Engineer: The starting design is a nanobody against an ABC transporter ATP-binding protein.

Target: MTNPPDRPAPAALCVRGLGIRYPRPGRPELRIVDDLDFEVVGGRMHCLAGRSGSGKTSILKAAAGLVRPNAGVVAWSGTAVTQLGDDAVTALRRRHVGYLDQGGVLLSGLTALENVLLPAVPDGETRARGRAARDLLRRLGVGERMRSRPEELSGGERQRVALARALLFDPPLLVVDEPTASLDRENADTVIALLRGLADAGTAVLVSAHDPNLIDAADSRTVMA

Nanobody: QVQLQESGGGLVQPGGSLRLSCAASGDTSGIRVTGWYRQAPGHQRELVAVKFQSGFANYTESVKGRFTISRDNARKMVYLQMNSLKPEDTAVYYCNARELEGSGGYVSVVMYWGQGTQVTVSS

Backbone model:
């Protein structure tokens, strides 16, 4: 046997010593978190639980490589993305992380289908990914809306289009910001079941929530003060 | 209508290796994620490894560094190379495929399963 010695396969997301702080002109700095540790492995869902304004979104964006933390390390499958340059993080993020912001933000001026295909643009894969994008929209129940623009979509439809975008490259890590906010109980439970199912099928899911049902569906939690 | 068939299980000594294979047939056009799960006697079925179309894989903690999942899309095959096997790896191993299914405003994750192949690591 000439294989390398046993080395642990790294978690889809590993966060160590995370510090996030924002300066405020004329006021004490806003301290979101100091020395935060957690990880999310495939097949599991981890929840940042807490009230609005507790800093969950800042932590999610750092985990997704969208902002740099003030301290600590964020790693995706063993690659410390906090030690990479911005272009390298952006390139890796497009295939490693699906991000769904609160409210399912889409680029105005682009159709639903064009929004889903955005992650494929930098690598010139829009033509190759067209069938996959359309199939995702159909499977997410918004196939009839693929030529619509964001202002023509309901909030729920925008969220489903944004989810299709997040899933286009079939990423190992899905980061989701308050996916049940502003939904009635039935629709919220449907989203929770979908996230649970993605986790059960091997995706690593990081979610923020104050919805008790979503918090209870997670395998592990970080409780924000 | 996806059908999955596992092969390659058997009896092996601790420290040994096995390679499991999974053949997919039927309508595989919507299948983007494939994986391996296992179930030991008296335990729930647990994730072992999953391969994403992005090229990345996720592994459960207990097999990290010892097991490798791979795909051959042309042959519609998924493999699990298992090295440095331990008695606690003894289980029925199931091939799995994942698909999203939308109906009536609901979307769910549908998983297809093979019939399983036994792996026994015996001291």
């Amino acid at each position: 046997m000439t294989n390398p010695p046993d080395r642990p396969a790294p978690a889809a997301l590993c966060v160590r010593g995370l510090g996030i702080r924002y300066p405020r002109p004329g006021r004490p700095e806003l301290r979101i978190v100091d020395d935060l540790d957690f990880e999310v492995v495939g097949g599991r869902m981890h929840c940042l639980a807490g009230r609005s304004g507790s800093g969950k979104t800042s932590i999610l964006k750092a985990a997704a490589g969208l902002v740099r933390p003030n301290a600590g390390v964020v790693a995706w499958s063993g690659t410390a993305v906090t030690q990479l340059g911005d272009d390298a993080v952006t390139a890796l993020r497009r295939r490693h992380v699906g991000y769904l912001d609160q409210g399912g933000v889409l680029l105005s001026g682009l159709t639903a289908l064009e929004n889903v295909l955005l992650p494929a643009v930098p690598d010139g894969e829009t033509r190759a990914r067209g069938r996959a994008a359309r199939d995702l929209l159909r499977r997410l129940g918004v196939g009839e809306r693929m030529r619509s623009r964001p202002e023509e979509l309901s909030g729920g439809e925008r969220q489903r289009v944004a989810l299709a975008r997040a899933l286009l490259f079939d990423p190992p890590l899905l980061v989701v910001d308050e996916p049940t906010a502003s939904l009635d109980r039935e629709n919220a439970d449907t989203v929770i079941a979908l996230l649970r199912g993605l986790a059960d099928a091997g995706t690593a899911v990081l979610v923020s929530a104050h919805d008790p049902n979503l918090i209870d569906a997670a395998d592990s939690r970080t409780v924000m003060a | 209508q996806v059908q999955l068939q596992e092969s390659g299980g058997g009896l092996v000594q601790p420290g040994g290796s096995l390679r499991l294979s999974c053949a997919a047939s039927g309508d595989t056009s919507g299948i983007r994620v494939t994986g391996w799960y296992r179930q030991a006697p008296g335990h729930q079925r647990e994730l072992v490894a999953v391969k994403f179309q992005s090229g990345f894989a996720n592994y459960t903690e207990s097999v990290k560094g010892r097991f490798t999942i791979s795909r051959d899309n042309a042959r519609k095959m998924v493999y699990l190379q298992m090295n440095s096997l331990k008695p606690e790896d003894t289980a029925v191993y199931y091939c799995n495929a994942r698909e999203l299914e939308g109906s009536g405003g609901y979307v769910s994750v549908v998983m297809y399963w093979g019939q399983g192949t036994q792996v026994t690591v015996s001291s």

How does it sit?

Analyst: Every structure and outcome here is a computed prediction, not a laboratory measurement. Numbering runs sequentially along each chain, without an antibody scheme.

In the binder's CDR2, F52 lies against target loop residues D170, P171, P172 and T203, while F56 reaches the helix carrying L92, R95 and H96. In CDR3, R98 and E99 form salt bridges with target D170 and R139, and V107 and V109 cover a largely nonpolar helical patch. Framework residues touch target D200 and G202.

Engineer: That is our reference until a candidate beats it. If F52L were built, would it bind better?

Analyst: Probably not; it is predicted to fall far short. No reliable pose emerges, so the leucine's contacts are unknown. I infer that it cannot replace the broad ring lying against the target's two prolines.

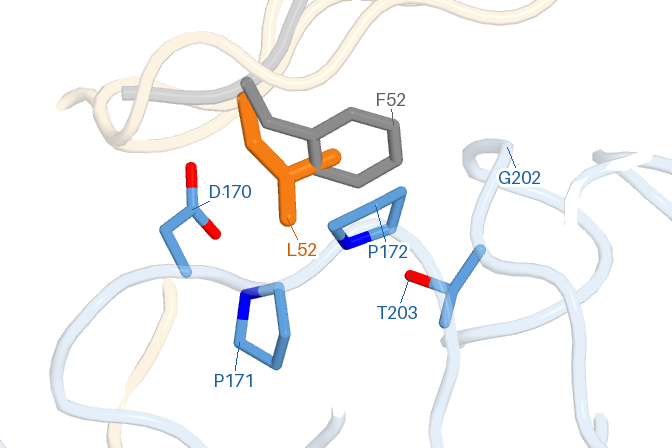
F52L is overlaid on the earlier pose near target D170, P171 and P172, with the old side chain gray, the new one orange and target residues blue. Only one of the repeated predictions is pictured each time, with dashes for its possible hydrogen bonds; the description keeps to bonds found in a majority of the models.

Engineer: Does F52Y+R98V gain or lose affinity?

Analyst: It loses a great deal of predicted affinity and finds no dependable placement. Tyrosine adds a hydroxyl to the packed ring, and valine cannot reproduce R98's salt bridge to target D170 or its hydrogen bond to T203. Either mutation could be responsible.

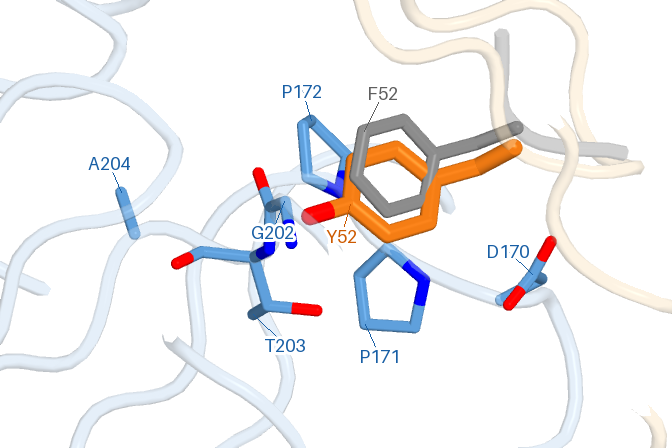
F52Y is overlaid on the earlier pose beside target D170, P171, P172 and T203.

Engineer: If we introduce G102A, should we expect improvement?

Analyst: Yes, improvement is expected, and this becomes the reference. The CDR3 position keeps its backbone hydrogen bond with target R139, while binder V107 gains contact with target R160. Alanine is less flexible than glycine, so it may steady the loop.

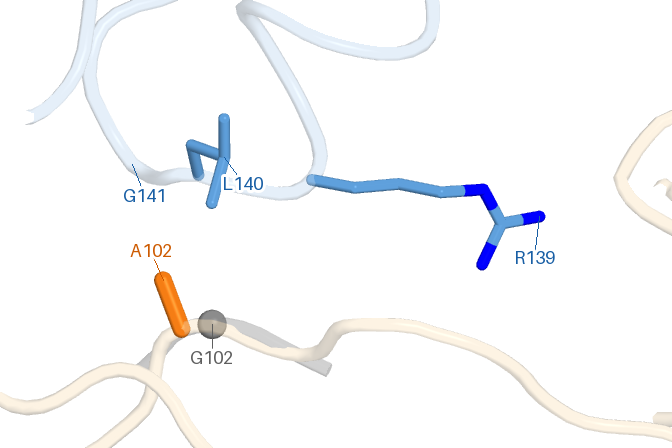
G102A is shown beside target R139, L140 and G141.

Engineer: Does F56Y+Y59M+E99Y favour binding or disfavour it?

Analyst: The prediction disfavours it. In CDR2, Y56 keeps target H96 and P172 but trades L92 and R95 for S77, and M59 only grazes P8 where tyrosine rested on A9. Y99 still touches target R139 but has no charge to pair with it. Binder S54 also loses its hydrogen bonds to target F169 and D170. These effects cannot be separated.

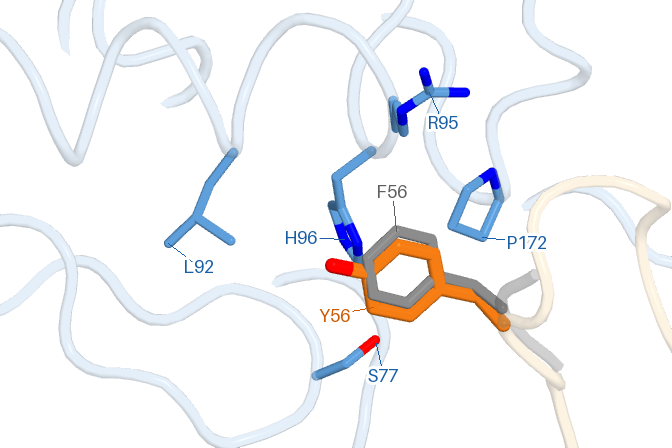
F56Y is shown among target S77, L92, R95, H96 and P172.

Engineer: Is R32S+F56N+Y106T bad news for binding?

Analyst: No, it is predicted to be about neutral, so the reference stays. In CDR1, serine gives up R32's salt bridge to target D170 and hydrogen bonds to the L167 and L168 backbone. N56 swaps packing against the helix for a hydrogen bond to target R95's backbone. In CDR3, T106 keeps target T190 but loses the bond to E186. Those lost contacts may be dispensable, or offset.

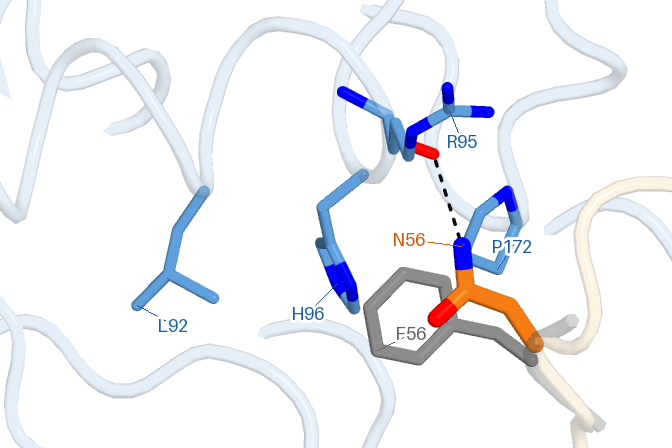
F56N is shown with target L92, R95, H96 and P172.

Engineer: How does predicted affinity change with N58G+E101L+Y106R?

Analyst: It falls steeply, leaving no trustworthy pose. Glycine removes the CDR2 amide that bonds to the backbone of target P172 and G202, a plausible cost. However, Y106 also changes, as does E101, which only skims target R139, so the cause remains open.

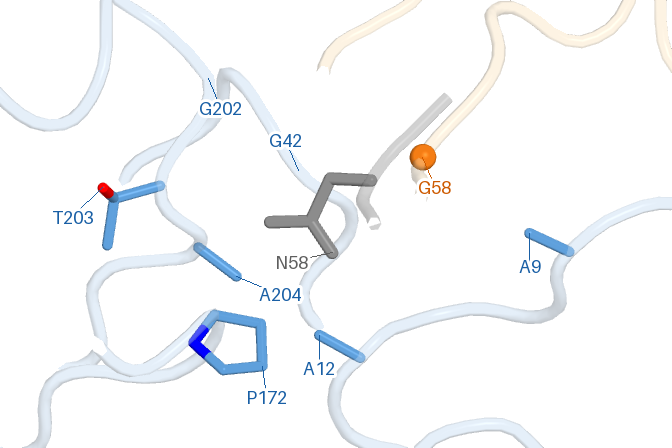
N58G is shown near target G42, P172 and G202.

Engineer: Would F52V, if built, beat the reference?

Analyst: Probably not; it is predicted to fall short. The nanobody adopts a different pose, with V52 against target L110 and V121 instead of the D170 loop. Together with F52L, this suggests that smaller aliphatic side chains cannot hold the original site.

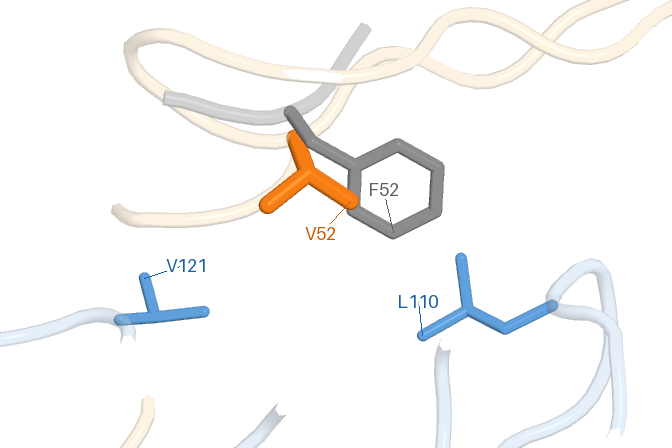
F52V is shown near target L110 and V121, with the old binder laid onto the new pose.

Engineer: Tell me whether R32M+G55P+G105N gains or loses affinity.

Analyst: It loses heavily in the prediction. M32 only brushes target L136 and D170, while N105 in CDR3 keeps the backbone bond to R160. Position 55 has no steady contact before or after, but neighbouring S54 loses its hold on target R95 and F169. Proline may strain CDR2, though the neutral candidate shares those S54 losses, so contacts alone don't explain the drop.

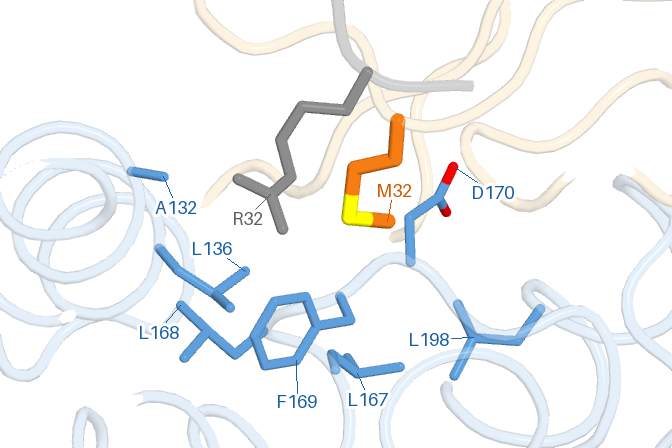
R32M is shown with target L136, L167, L168 and D170.

Engineer: Should we expect V107P to improve the binder?

Analyst: Yes, stronger binding is expected, and it becomes the reference. Proline keeps valine's contacts with target L140, R160 and L194 and adds T190. Binder L100 and A102 now nestle against target R139, and R98 against L198. The ring probably suits this patch while restraining CDR3 in a useful shape.

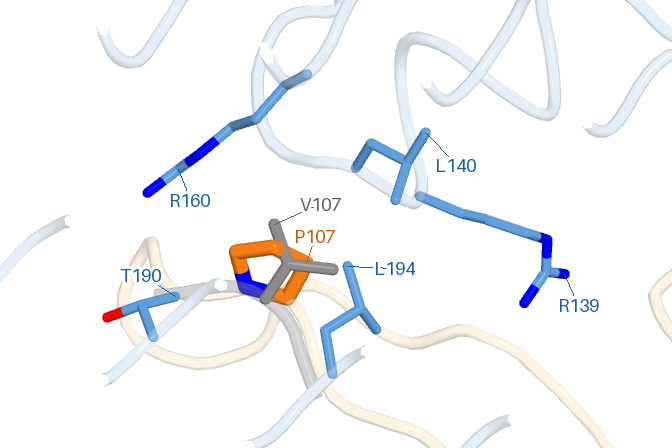
V107P is shown against target L140, R160, T190 and L194.

Engineer: Does R32Y favour binding or disfavour it?

Analyst: Neither, the prediction suggests, and the reference stands. Arginine's salt bridge and hydrogen bonds give way to a glancing contact with target D170. Binder Q53 gains a backbone bond to D170, while R98 loses contacts with target L198 and T203. Arginine at position 32 again looks replaceable.

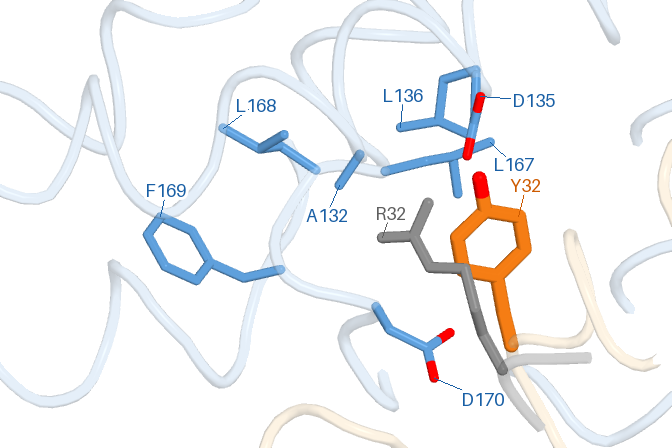
R32Y is shown near target D135, L136 and D170.

Engineer: Is F52Y+N58R+A102E bad news?

Analyst: Yes, predicted binding suffers badly, with no convincing pose. F52 and N58 both fit against target P172, where larger side chains may crowd, and glutamate replaces a small residue resting on target R139. Both candidates containing F52Y fare poorly, but neither isolates it.

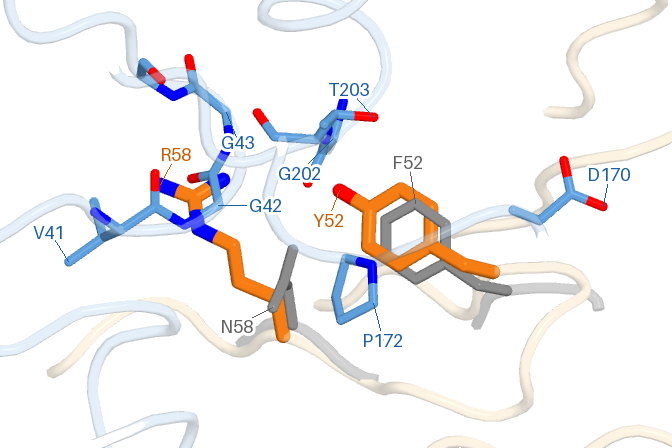
F52Y+N58R is overlaid on the earlier pose near target G42, D170, P172 and G202.

Engineer: Describe the change in predicted affinity from R32T+Q53S.

Analyst: It rises, and both mutations join the reference. T32 replaces arginine's wider network with a hydrogen bond to target D170. In CDR2, Q53 simply leans on D170, whereas S53 also bonds to it through backbone and side chain. Short hydroxyl side chains seem to suit this aspartate, though neither earns the credit alone.

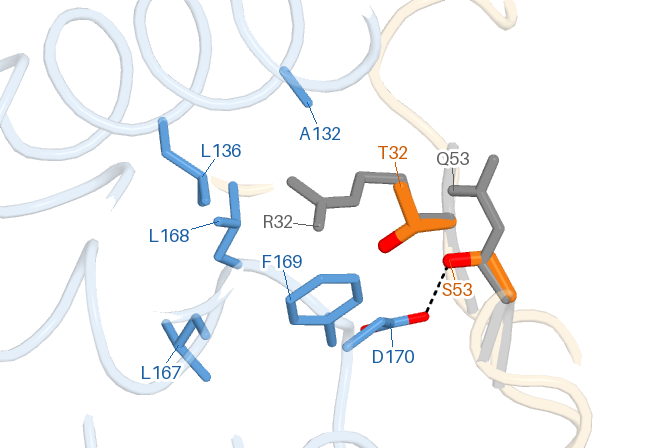
R32T+Q53S is shown around target L168, F169 and D170.

Engineer: Assuming L100I+G105F+M111E were built, would it beat the reference?

Analyst: Probably not; it is modelled as far weaker and cannot be placed reliably. In the reference, these CDR3 positions meet target R139, R160 and the D200–A201 pair, respectively. Glutamate might be repelled by D200, while isoleucine's branching or phenylalanine's bulk could disturb the backbone bonds to those arginines.

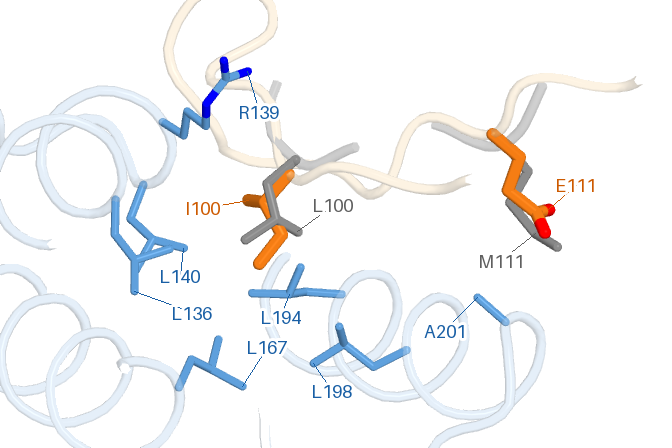
L100I+M111E is shown with target R139, L140, L198 and A201.

Engineer: Does G30Y+M111V gain or lose affinity?

Analyst: It loses much of its predicted affinity. Y30 in CDR1 rests on target D135 and R139, where glycine hardly reached R139. But V111 loses target D200 and scarcely meets A201, and binder S53 and E99 lose packing on target D170 and R139. Methionine's reach may matter, or glycine's flexibility; the added tyrosine contact does not compensate.

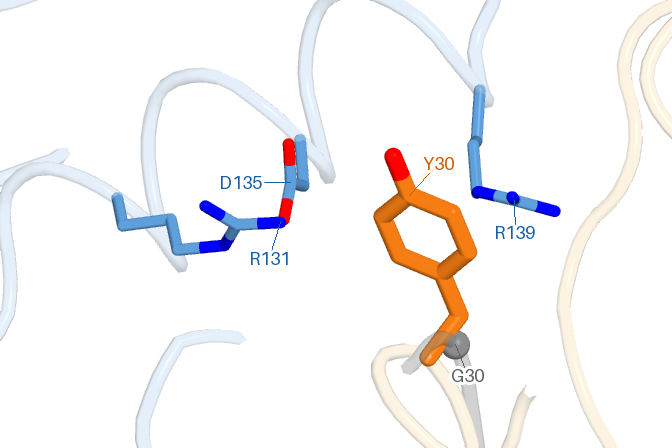
G30Y is shown beside target R131, D135 and R139.

Engineer: If we introduce V33S+T34M+Y106L, should we expect improvement?

Analyst: Yes, improvement is expected, making this the reference, though the contacts don't explain it. In CDR1, S33 touches target D170 and A201 as lightly as valine does, and position 34 still has no steady contact. L106 gives up target E186 and merely grazes T190, and binder T32 loses its bond to D170.

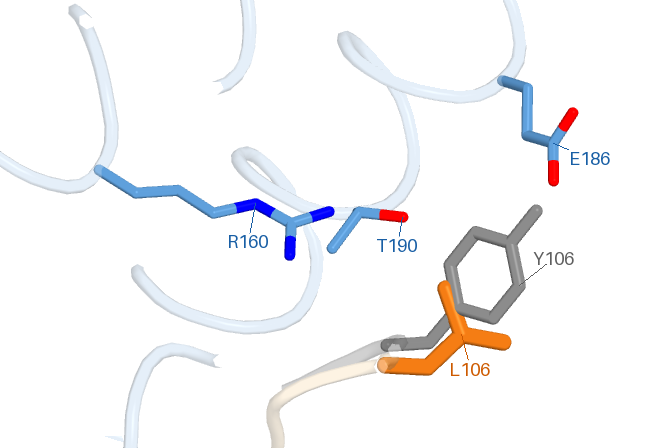
Y106L is shown near target R160, E186 and T190.

Engineer: Which design is best overall?

Analyst: The one carrying R32T+V33S+T34M+Q53S+G102A+Y106L+V107P. It is predicted to bind far better than the start, with a confidently modelled interface.

Final sequence: QVQLQESGGGLVQPGGSLRLSCAASGDTSGITSMGWYRQAPGHQRELVAVKFSSGFANYTESVKGRFTISRDNARKMVYLQMNSLKPEDTAVYYCNARELEASGGLPSVVMYWGQGTQVTVSS

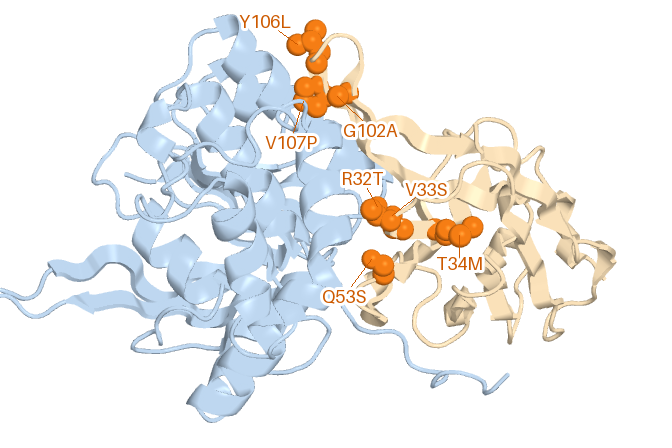
The final complex shows the target in pale blue and the binder in pale orange, with side chains that differ from the start as orange spheres.

Engineer: What does this target want from a binder?

Analyst: The predictions favour phenylalanine at binder position 52, against target P171 and P172. Around it they favour polar partners for that loop: S53 and R98 for target D170, and N58 for the backbone of P172 and G202, although none of these is changed alone. Along the target's helices, they favour a restrained CDR3 with compact nonpolar residues, A102 by target R139 and P107 by L140 and L194. The best design also keeps E99's salt bridge to target R139, L100 beside it, and M111's long reach to target D200 and A201.

Binder positions 32 and 106 appear more forgiving. Avoid smaller aliphatic residues at 52. On the weaker evidence of combined mutations, also be wary of tyrosine at 52, proline at 55, removing the charges at 98 and 99, and replacing N58 or M111.